# Changing a nanobody against small ubiquitin-related modifier 2-like

The target is small ubiquitin-related modifier 2-like, from Oleaceae.

Target sequence: MAVNSNGKRPLEMPIDHPKIKLCIKTQDGDEVYYRVRRDRKIHSLLMAYCKEKNFEYEVMRFVYDGRRLDVKKTPDEIGMEDEDSIDAFTHGSGGGYLTMTLG

Starting nanobody, numbered sequentially along the chain: QVQLQESGGGLVQAGGSLRLSCKASGIILSRYLTTWYRQAPGKERELVALILADGSDGKVDSVKGRFTISRDNVQNTVYLEMNNLKPEDTAVYYCNAIRLDDTIRYWGQGTQVTVSS

Here is the predicted structure of the unmutated complex.
Amino acid sequence: MAVNSNGKRPLEMPIDHPKIKLCIKTQDGDEVYYRVRRDRKIHSLLMAYCKEKNFEYEVMRFVYDGRRLDVKKTPDEIGMEDEDSIDAFTHGSGGGYLTMTLG
Amino acid sequence: QVQLQESGGGLVQAGGSLRLSCKASGIILSRYLTTWYRQAPGKERELVALILADGSDGKVDSVKGRFTISRDNVQNTVYLEMNNLKPEDTAVYYCNAIRLDDTIRYWGQGTQVTVSS
């Protein structure tokens, strides 16, 4: 429930899409924190992560709960819970990864 | 033609608040990944926060709990609400828009944020 603190009566709230909080952890220790639509395929989140980290999506591996993430599923279908983490790795990572130059 | 116009920057004391705006024309931001970046003098541009077309959003650890990104689809504007500002937040803040399946990025001109101690 949201209450407008500006002294106005509460407005009719728009339909709020349910979200969960997820963290994507890069292999270099960086963390990006997301509020993710529970009803959308996780693929778009992973694409956005790659775009903004300058990673090439096709060479990345995403691991959740010790298993490779099925990107065609939604967080609900995967069974993700609030505050869960996704680990992001480059193929062959052990000290390096592929990068794209930001334009 | 596409234009992104940032506004809302300025000089504030540490602990203060600012709200940045990124108003778009020529594209509909609800169809784009919209991202705030910042760049301090002599440093590389860095990610701050982003919002996806579907309304999912993200932010880096250094601004977690202090910054909130949002979008107003009627105004075609993305906001960055910045609270508890610190001197290390001092930078030029840039708005960027891109579709997830595209390589063309649209950039604003930037807005200066200066946080004095």

All structures and outcomes here are a model's predictions, and none has been measured.

## Design 1: Lys59Thr and Asp101Arg

Is Lys59Thr with Asp101Arg a predicted gain, loss or neutral change for binding?

A large loss. In the starting binder, Lys59 in CDR2 forms a backbone-to-backbone hydrogen bond with target Tyr33, while Asp101 in CDR3 has no lasting contact. The variant cannot be placed reliably, and either change could be responsible.

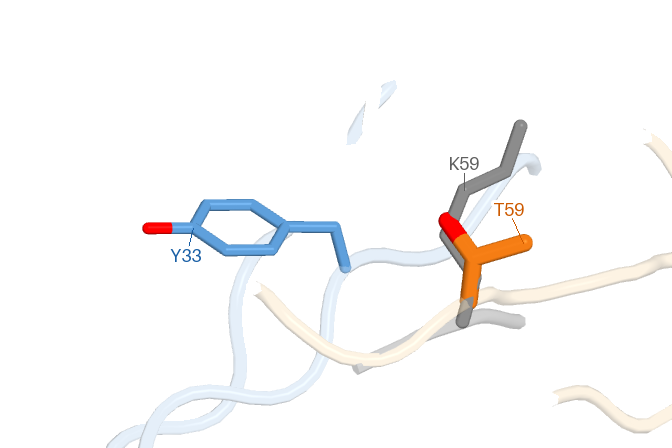
Lys59Thr near target Tyr33, overlaid on the earlier pose, with the old side chain gray, the new one orange and target residues blue. In every panel, a dashed line is a polar contact in that particular model; only those that persist from model to model count as bonds in the text.

## Design 2: Asp54Glu

Could you tell me whether Asp54Glu is predicted to weaken or strengthen the binder's grip?

It weakens it greatly. Asp54 in CDR2 lies against target Arg37 and Arg40, and its backbone hydrogen-bonds to Arg37. Glutamate leaves the binding position uncertain despite keeping the charge, which suggests that length matters here.

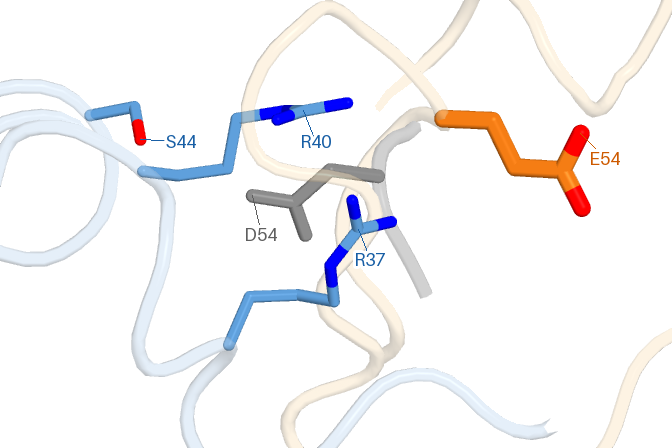
Asp54Glu by target Arg37, Arg40 and Ser44, overlaid on the earlier pose.

## Design 3: Leu100Tyr

How would Leu100Tyr change the modelled engagement with the target?

It weakens engagement sharply. Leu100 in CDR3 rests on Ser44, Met47 and Ala48 of the target's helix. Tyrosine only grazes target Ser44, Met47 and Lys51, so its long, flat ring probably fits this patch less well than a compact aliphatic group.

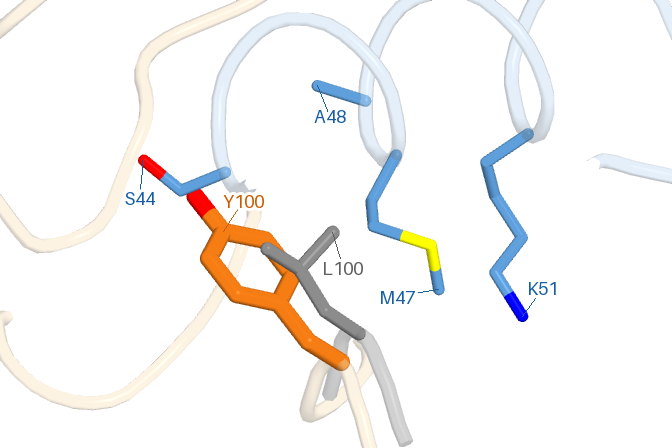
Leu100Tyr with target Ser44, Met47, Ala48 and Lys51.

## Design 4: Arg105Phe

How does Arg105Phe compare with the running best in predicted affinity?

It falls far short. Arg105 in CDR3 hydrogen-bonds to the backbone of target Lys51. A phenylalanine side chain cannot supply that bond, which may be why the model finds no dependable complex.

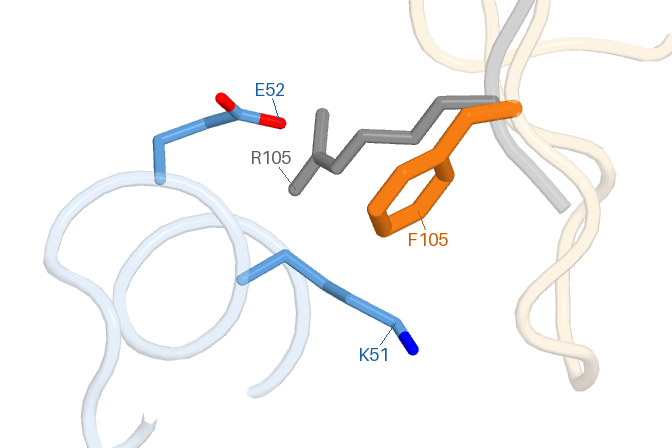
Arg105Phe near target Lys51 and Glu52, overlaid on the earlier pose.

## Design 5: Thr35Lys

Does Thr35Lys count as a gain, a loss or neither for predicted binding?

A heavy loss. Thr35 in CDR1 touches and hydrogen-bonds to target Glu52. Lysine offers a complementary charge, yet yields no trustworthy pose. It may be too long for a place where binder Tyr37, Leu47 and Leu50 already surround the glutamate.

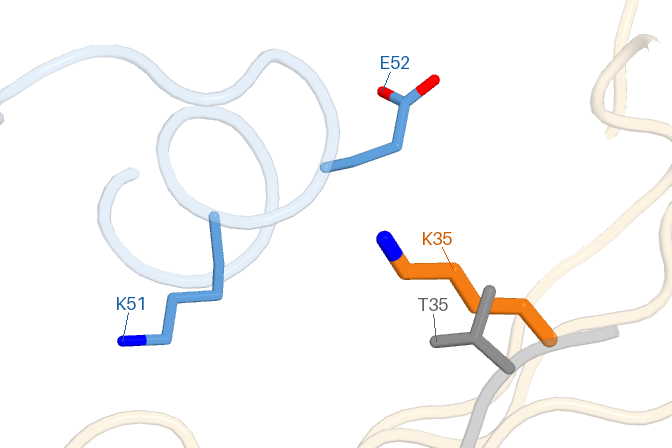
Thr35Lys with target Lys51 and Glu52.

## Design 6: Gly58Glu and Arg105Ser

Should Gly58Glu with Arg105Ser tighten or loosen the predicted grip?

The pair loosens it severely, leaving the complex ill defined. Gly58 in CDR2 just brushes target Tyr33 and Tyr34, where glutamate would add bulk and charge. Serine at binder position 105 is probably too short to reach the target's Lys51 backbone. The two effects cannot be separated.

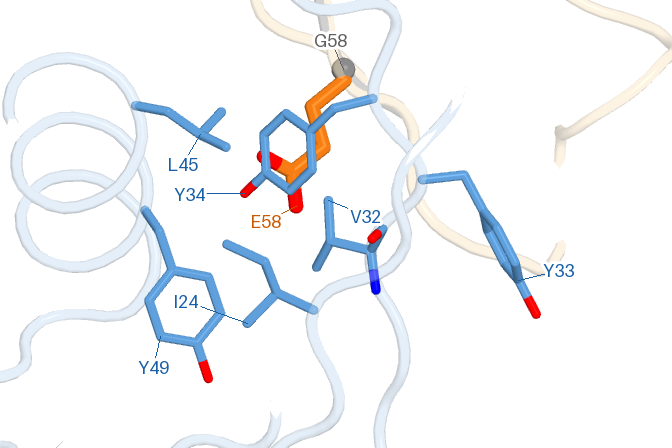
Gly58Glu near target Val32, Tyr33 and Tyr34, overlaid on the earlier pose.

## Design 7: Ser56Pro

What would Ser56Pro do to the computed engagement?

It weakens it drastically, with no settled binding mode. Ser56 in CDR2 hydrogen-bonds to the backbone of target Arg37. Proline has no hydrogen-bond donor and constrains the loop, and either property could explain the result.

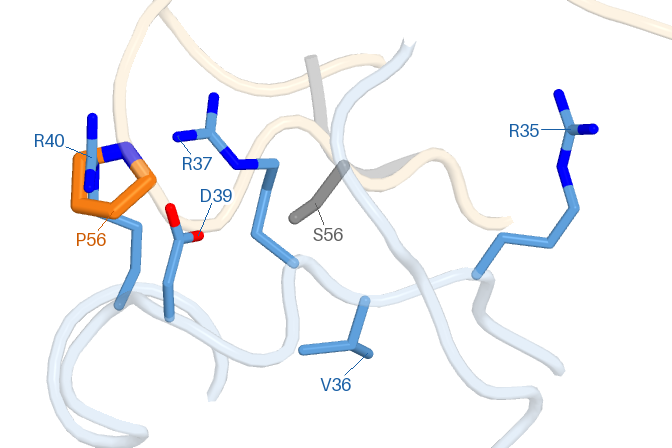
Ser56Pro by target Arg35, Val36 and Arg37, overlaid on the earlier pose.

## Design 8: Leu50Met

Where does Leu50Met stand against the running best in expected affinity?

It outperforms it. Leu50 in CDR2 touches only target Glu52, whereas methionine also reaches target Tyr34 and Ala48. Its flexible, unbranched chain seems to fill the space between the target's strand and helix. Leu50Met is carried forward in the new running best.

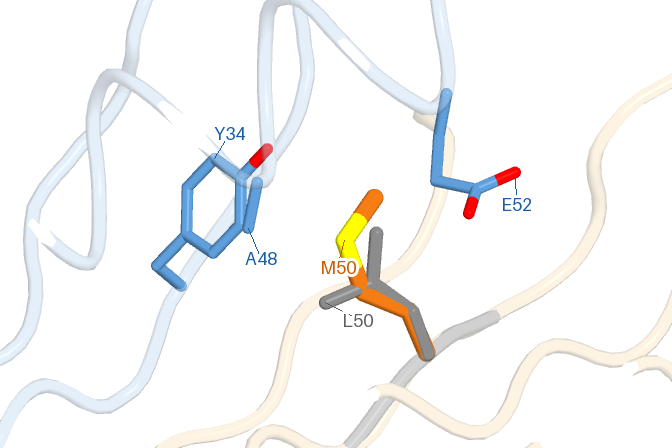
Leu50Met with target Tyr34, Ala48 and Glu52.

## Design 9: Asp57Ser and Gly58Ser

Would you label Asp57Ser with Gly58Ser a predicted gain, loss or neutral change?

A large loss. Asp57 in CDR2 leans on target Arg35, forms a salt bridge with it and pairs with its backbone. Serine gives up the charge, while the second serine adds a side chain near target Tyr33 and Tyr34. No reliable pose emerges, and neither change can be singled out.

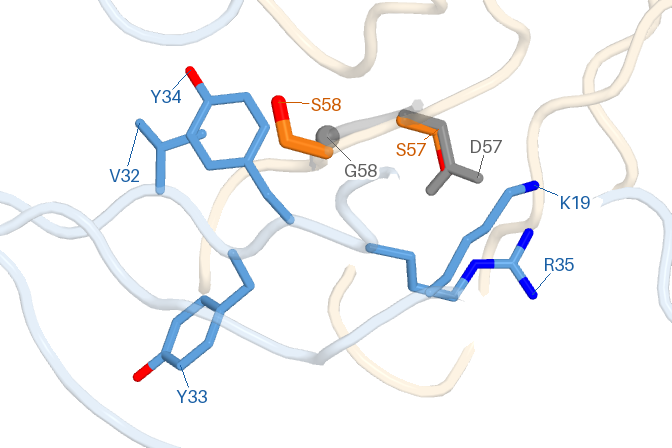
Asp57Ser and Gly58Ser near target Tyr33, Tyr34 and Arg35, overlaid on the earlier pose.

## Design 10: Leu52Tyr

Is Leu52Tyr expected to weaken or strengthen the hold on the target?

It weakens it greatly. Leu52 in CDR2 sits against the small Ser44 and Ala48 side chains of the target's helix. With tyrosine the model cannot place the binder securely, perhaps because the ring needs more room.

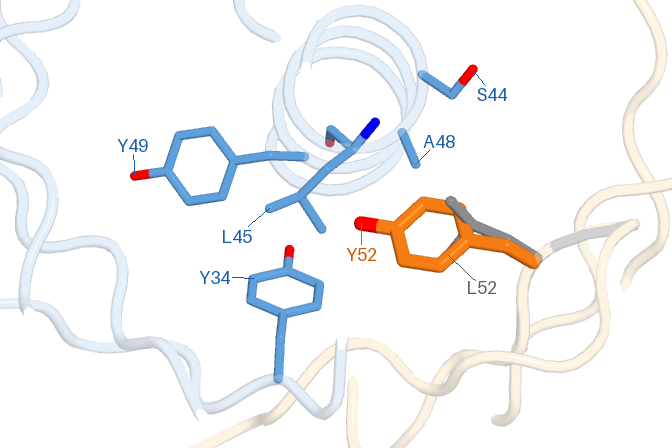
Leu52Tyr near target Tyr34, Ser44 and Ala48, overlaid on the earlier pose.

## Design 11: Ser56Trp and Lys59Leu

How would Ser56Trp with Lys59Leu alter the predicted engagement?

The pair weakens it severely, and the pose becomes uncertain. Tryptophan replaces the binder's small hydrogen-bonding side chain beside target Arg37, and leucine replaces the lysine whose backbone pairs with target Tyr33. Crowding by tryptophan is plausible, but it is not tested alone.

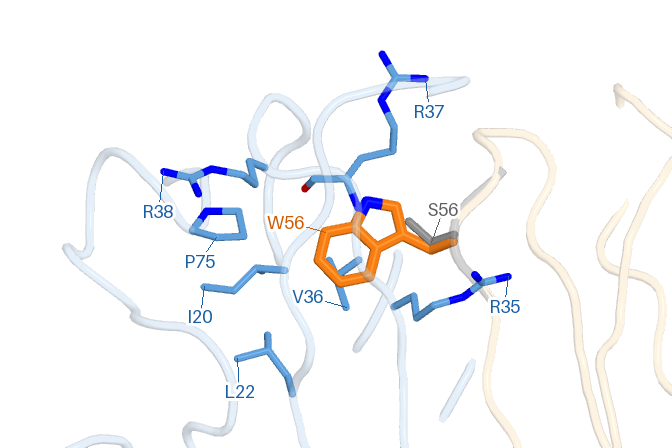
Ser56Trp near target Arg35, Val36 and Arg37, overlaid on the earlier pose.

## Design 12: Leu33Tyr and Asp54Arg

How does Leu33Tyr with Asp54Arg compare with the running best in modelled affinity?

It falls far short, with no convincing complex. Leu33 in CDR1 contacts target Ala48, Lys51 and Glu52, where a ring may fit poorly. Binder Asp54 sits by target Arg37 and Arg40, which could repel another arginine. Either change might account for the loss.

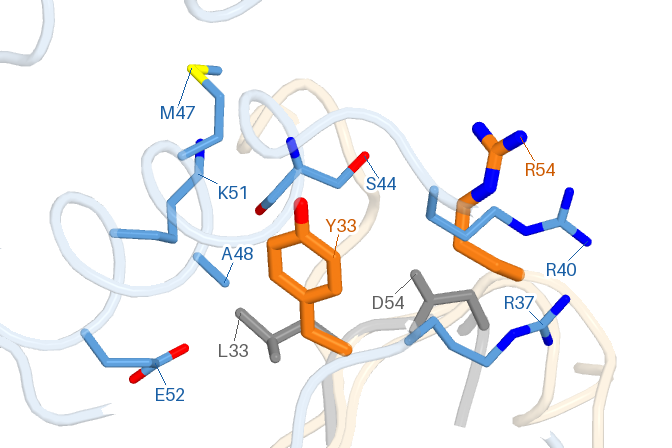
Leu33Tyr and Asp54Arg near target Arg37, Arg40, Ala48 and Glu52, overlaid on the earlier pose.

## Design 13: Asp57Tyr and Lys59Trp

Is Asp57Tyr with Lys59Trp a gain, a loss or neutral for computed binding?

A gain. Both CDR2 positions keep their backbone pairing with the target's strand. Tyr57 gives up the salt bridge but lies against target Lys19 and Arg35, and Trp59 spreads over target Lys21, Tyr33, Tyr34 and Arg35. Aromatic rings often sit well on the long side chains of lysine and arginine, which may explain the pair's advantage.

Elsewhere, binder Ser56 gains contact with target Val36, binder Leu33 loses contact with target Lys51, and binder Gly55 loses its backbone hydrogen bond to target Lys19. Both changes join Leu50Met in the running best.

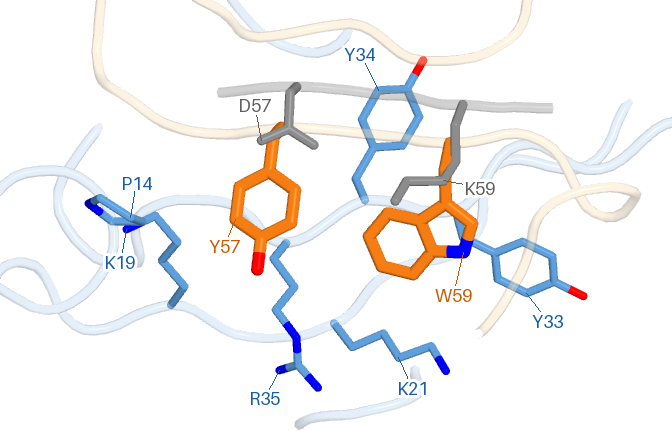
Asp57Tyr and Lys59Trp with target Lys19, Lys21, Tyr33, Tyr34 and Arg35.

## Design 14: Tyr57Gln

Could you say whether Tyr57Gln weakens or strengthens the modelled grip?

It weakens it. Glutamine keeps the backbone pairing with target Arg35 but loses the ring's contacts with that residue and target Lys19. Binder Met50 also loses touch with target Ala48, and binder Asp54 loses its hydrogen bond to target Arg37 and its contact with Arg40. The ring may help seat the whole loop.

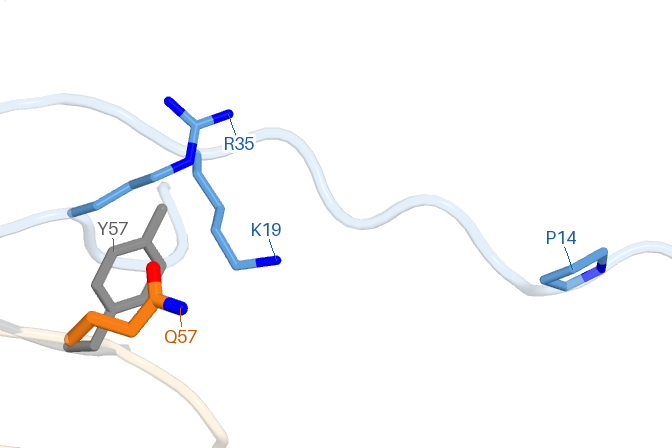
Tyr57Gln with target Pro14, Lys19 and Arg35.

## Design 15: Trp59Thr

How would Trp59Thr affect the expected engagement?

It weakens it sharply, and the binder has no dependable placement. Threonine could in principle keep the backbone bond to target Tyr33, but it is too small to cover target Lys21, Tyr33, Tyr34 and Arg35. That coverage appears important to the running best.

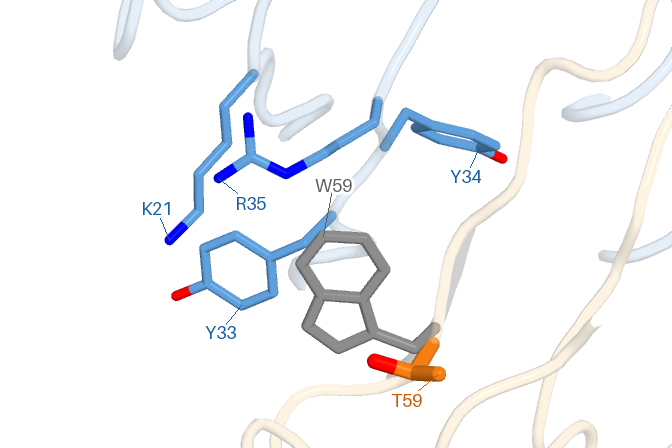
Trp59Thr near target Lys21, Tyr33, Tyr34 and Arg35, overlaid on the earlier pose.

## Design 16: Gly58Met and Ile98Asp

How does the predicted affinity of Gly58Met with Ile98Asp compare with the running best?

It is far lower, and the pose is unresolved. Methionine adds bulk where the binder's glycine skims target Tyr33 and Tyr34. Ile98 in CDR3 rests against target Lys51, so aspartate trades a nonpolar contact for a possible charge pair. The contacts do not show which change is responsible.

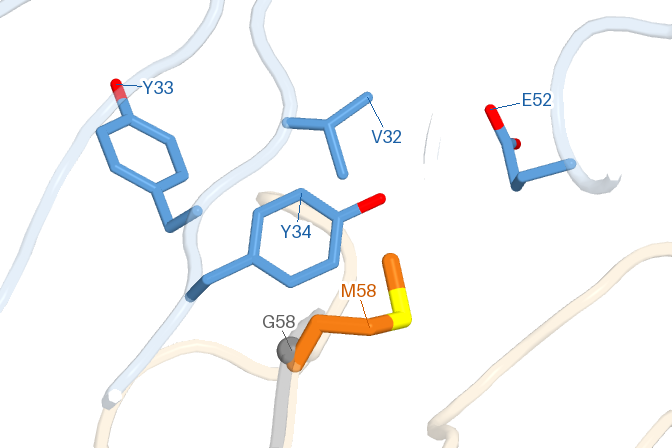
Gly58Met with target Val32, Tyr33, Tyr34 and Glu52.

## Design 17: Leu100Ile

Is Leu100Ile a gain, a loss or neutral for predicted binding?

Essentially neutral. Isoleucine keeps the contacts with target Met47 and Ala48 and drops the one with Ser44. Unlike tyrosine, a second compact aliphatic side chain seems to serve here. The running best keeps Leu100.

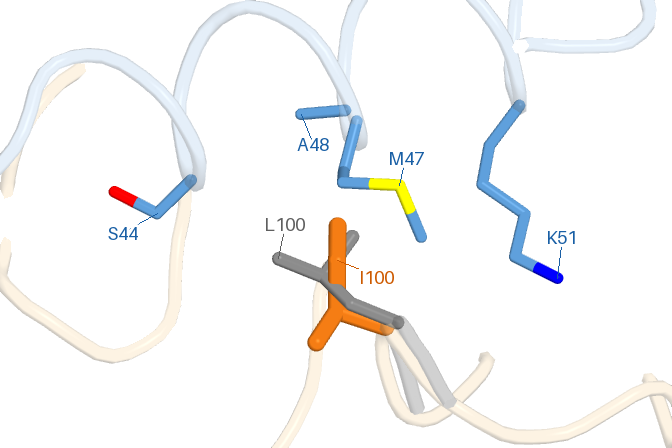
Leu100Ile with target Ser44, Met47, Ala48 and Lys51.

## Design 18: Leu33Val and Trp59Thr

Does Leu33Val with Trp59Thr weaken or strengthen the computed grip?

It weakens it greatly, with no credible pose. Valine shortens the binder side chain touching target Ala48 and Glu52, and threonine removes the ring over the target's strand. Trp59Thr alone already brings a large loss, so little can be said about valine.

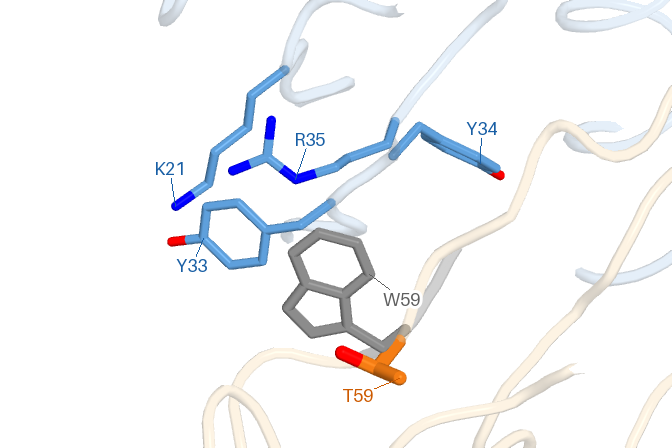
Trp59Thr near target Lys21, Tyr33, Tyr34 and Arg35, overlaid on the earlier pose.

## Design 19: Asp54Tyr and Trp59Tyr

What would Asp54Tyr with Trp59Tyr do to the modelled engagement?

The pair weakens it severely, leaving the binder's placement in doubt. One tyrosine replaces the short acid beside target Arg37 and Arg40, and the other puts a smaller ring over target Tyr33. Since even Asp54Glu is poorly tolerated, the first change may suffice, and Trp59Tyr alone remains untested.

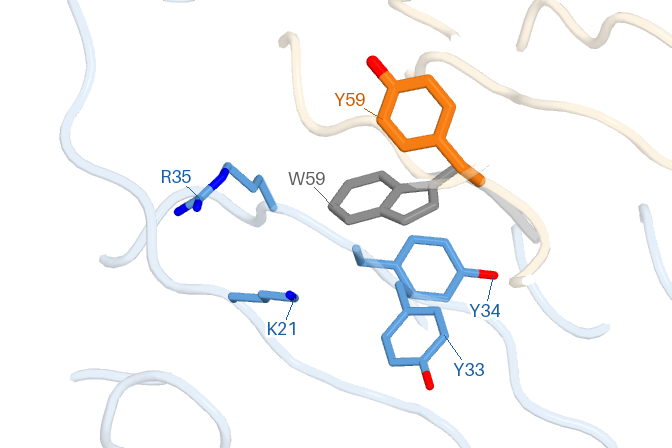
Trp59Tyr near target Lys21, Tyr33, Tyr34 and Arg35, overlaid on the earlier pose.

## What does this target want from a binder?

The best design overall is design 13, carrying Leu50Met, Asp57Tyr and Lys59Trp. It is predicted to bind far better than the start, and its interface is modelled with confidence.

Final sequence: QVQLQESGGGLVQAGGSLRLSCKASGIILSRYLTTWYRQAPGKERELVAMILADGSYGWVDSVKGRFTISRDNVQNTVYLEMNNLKPEDTAVYYCNAIRLDDTIRYWGQGTQVTVSS

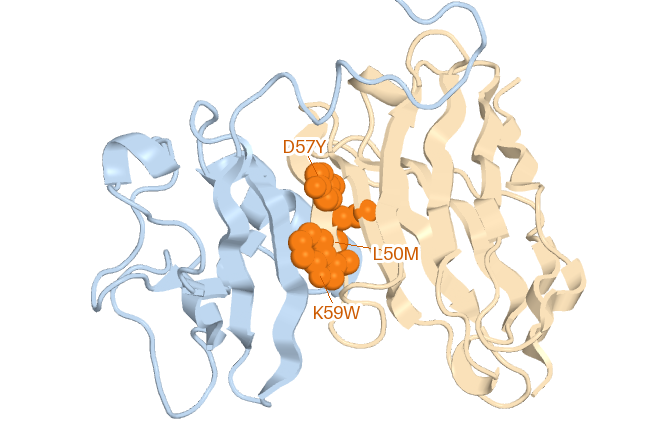
The whole final complex, with the target pale blue, the binder pale orange and the side chains that differ from the start as orange spheres.

Along the target's strand, the predictions favor CDR2 backbone pairing with target Tyr33 and Arg35, covered by the rings of binder Tyr57 and Trp59. At the strand's end, they favor short polar side chains, binder Asp54 and Ser56, beside target Arg37. Binder Gly58 is best kept, although it is only ever changed in pairs.

On the target's helix, they favor aliphatic side chains: binder Leu33, Leu52 and Ile98, leucine or isoleucine at 100, and Met50 reaching across to the strand. Target Glu52 takes hydrogen bonds from binder Thr35 and Tyr37 and a salt bridge from binder Arg105, which also bonds to the target's Lys51 backbone.

The changes to avoid in the binder, on these predictions, are tyrosine at 52 or 100, longer side chains at 35 or 54, proline at 56, phenylalanine at 105, and glutamine at 57 or threonine at 59 in place of the rings.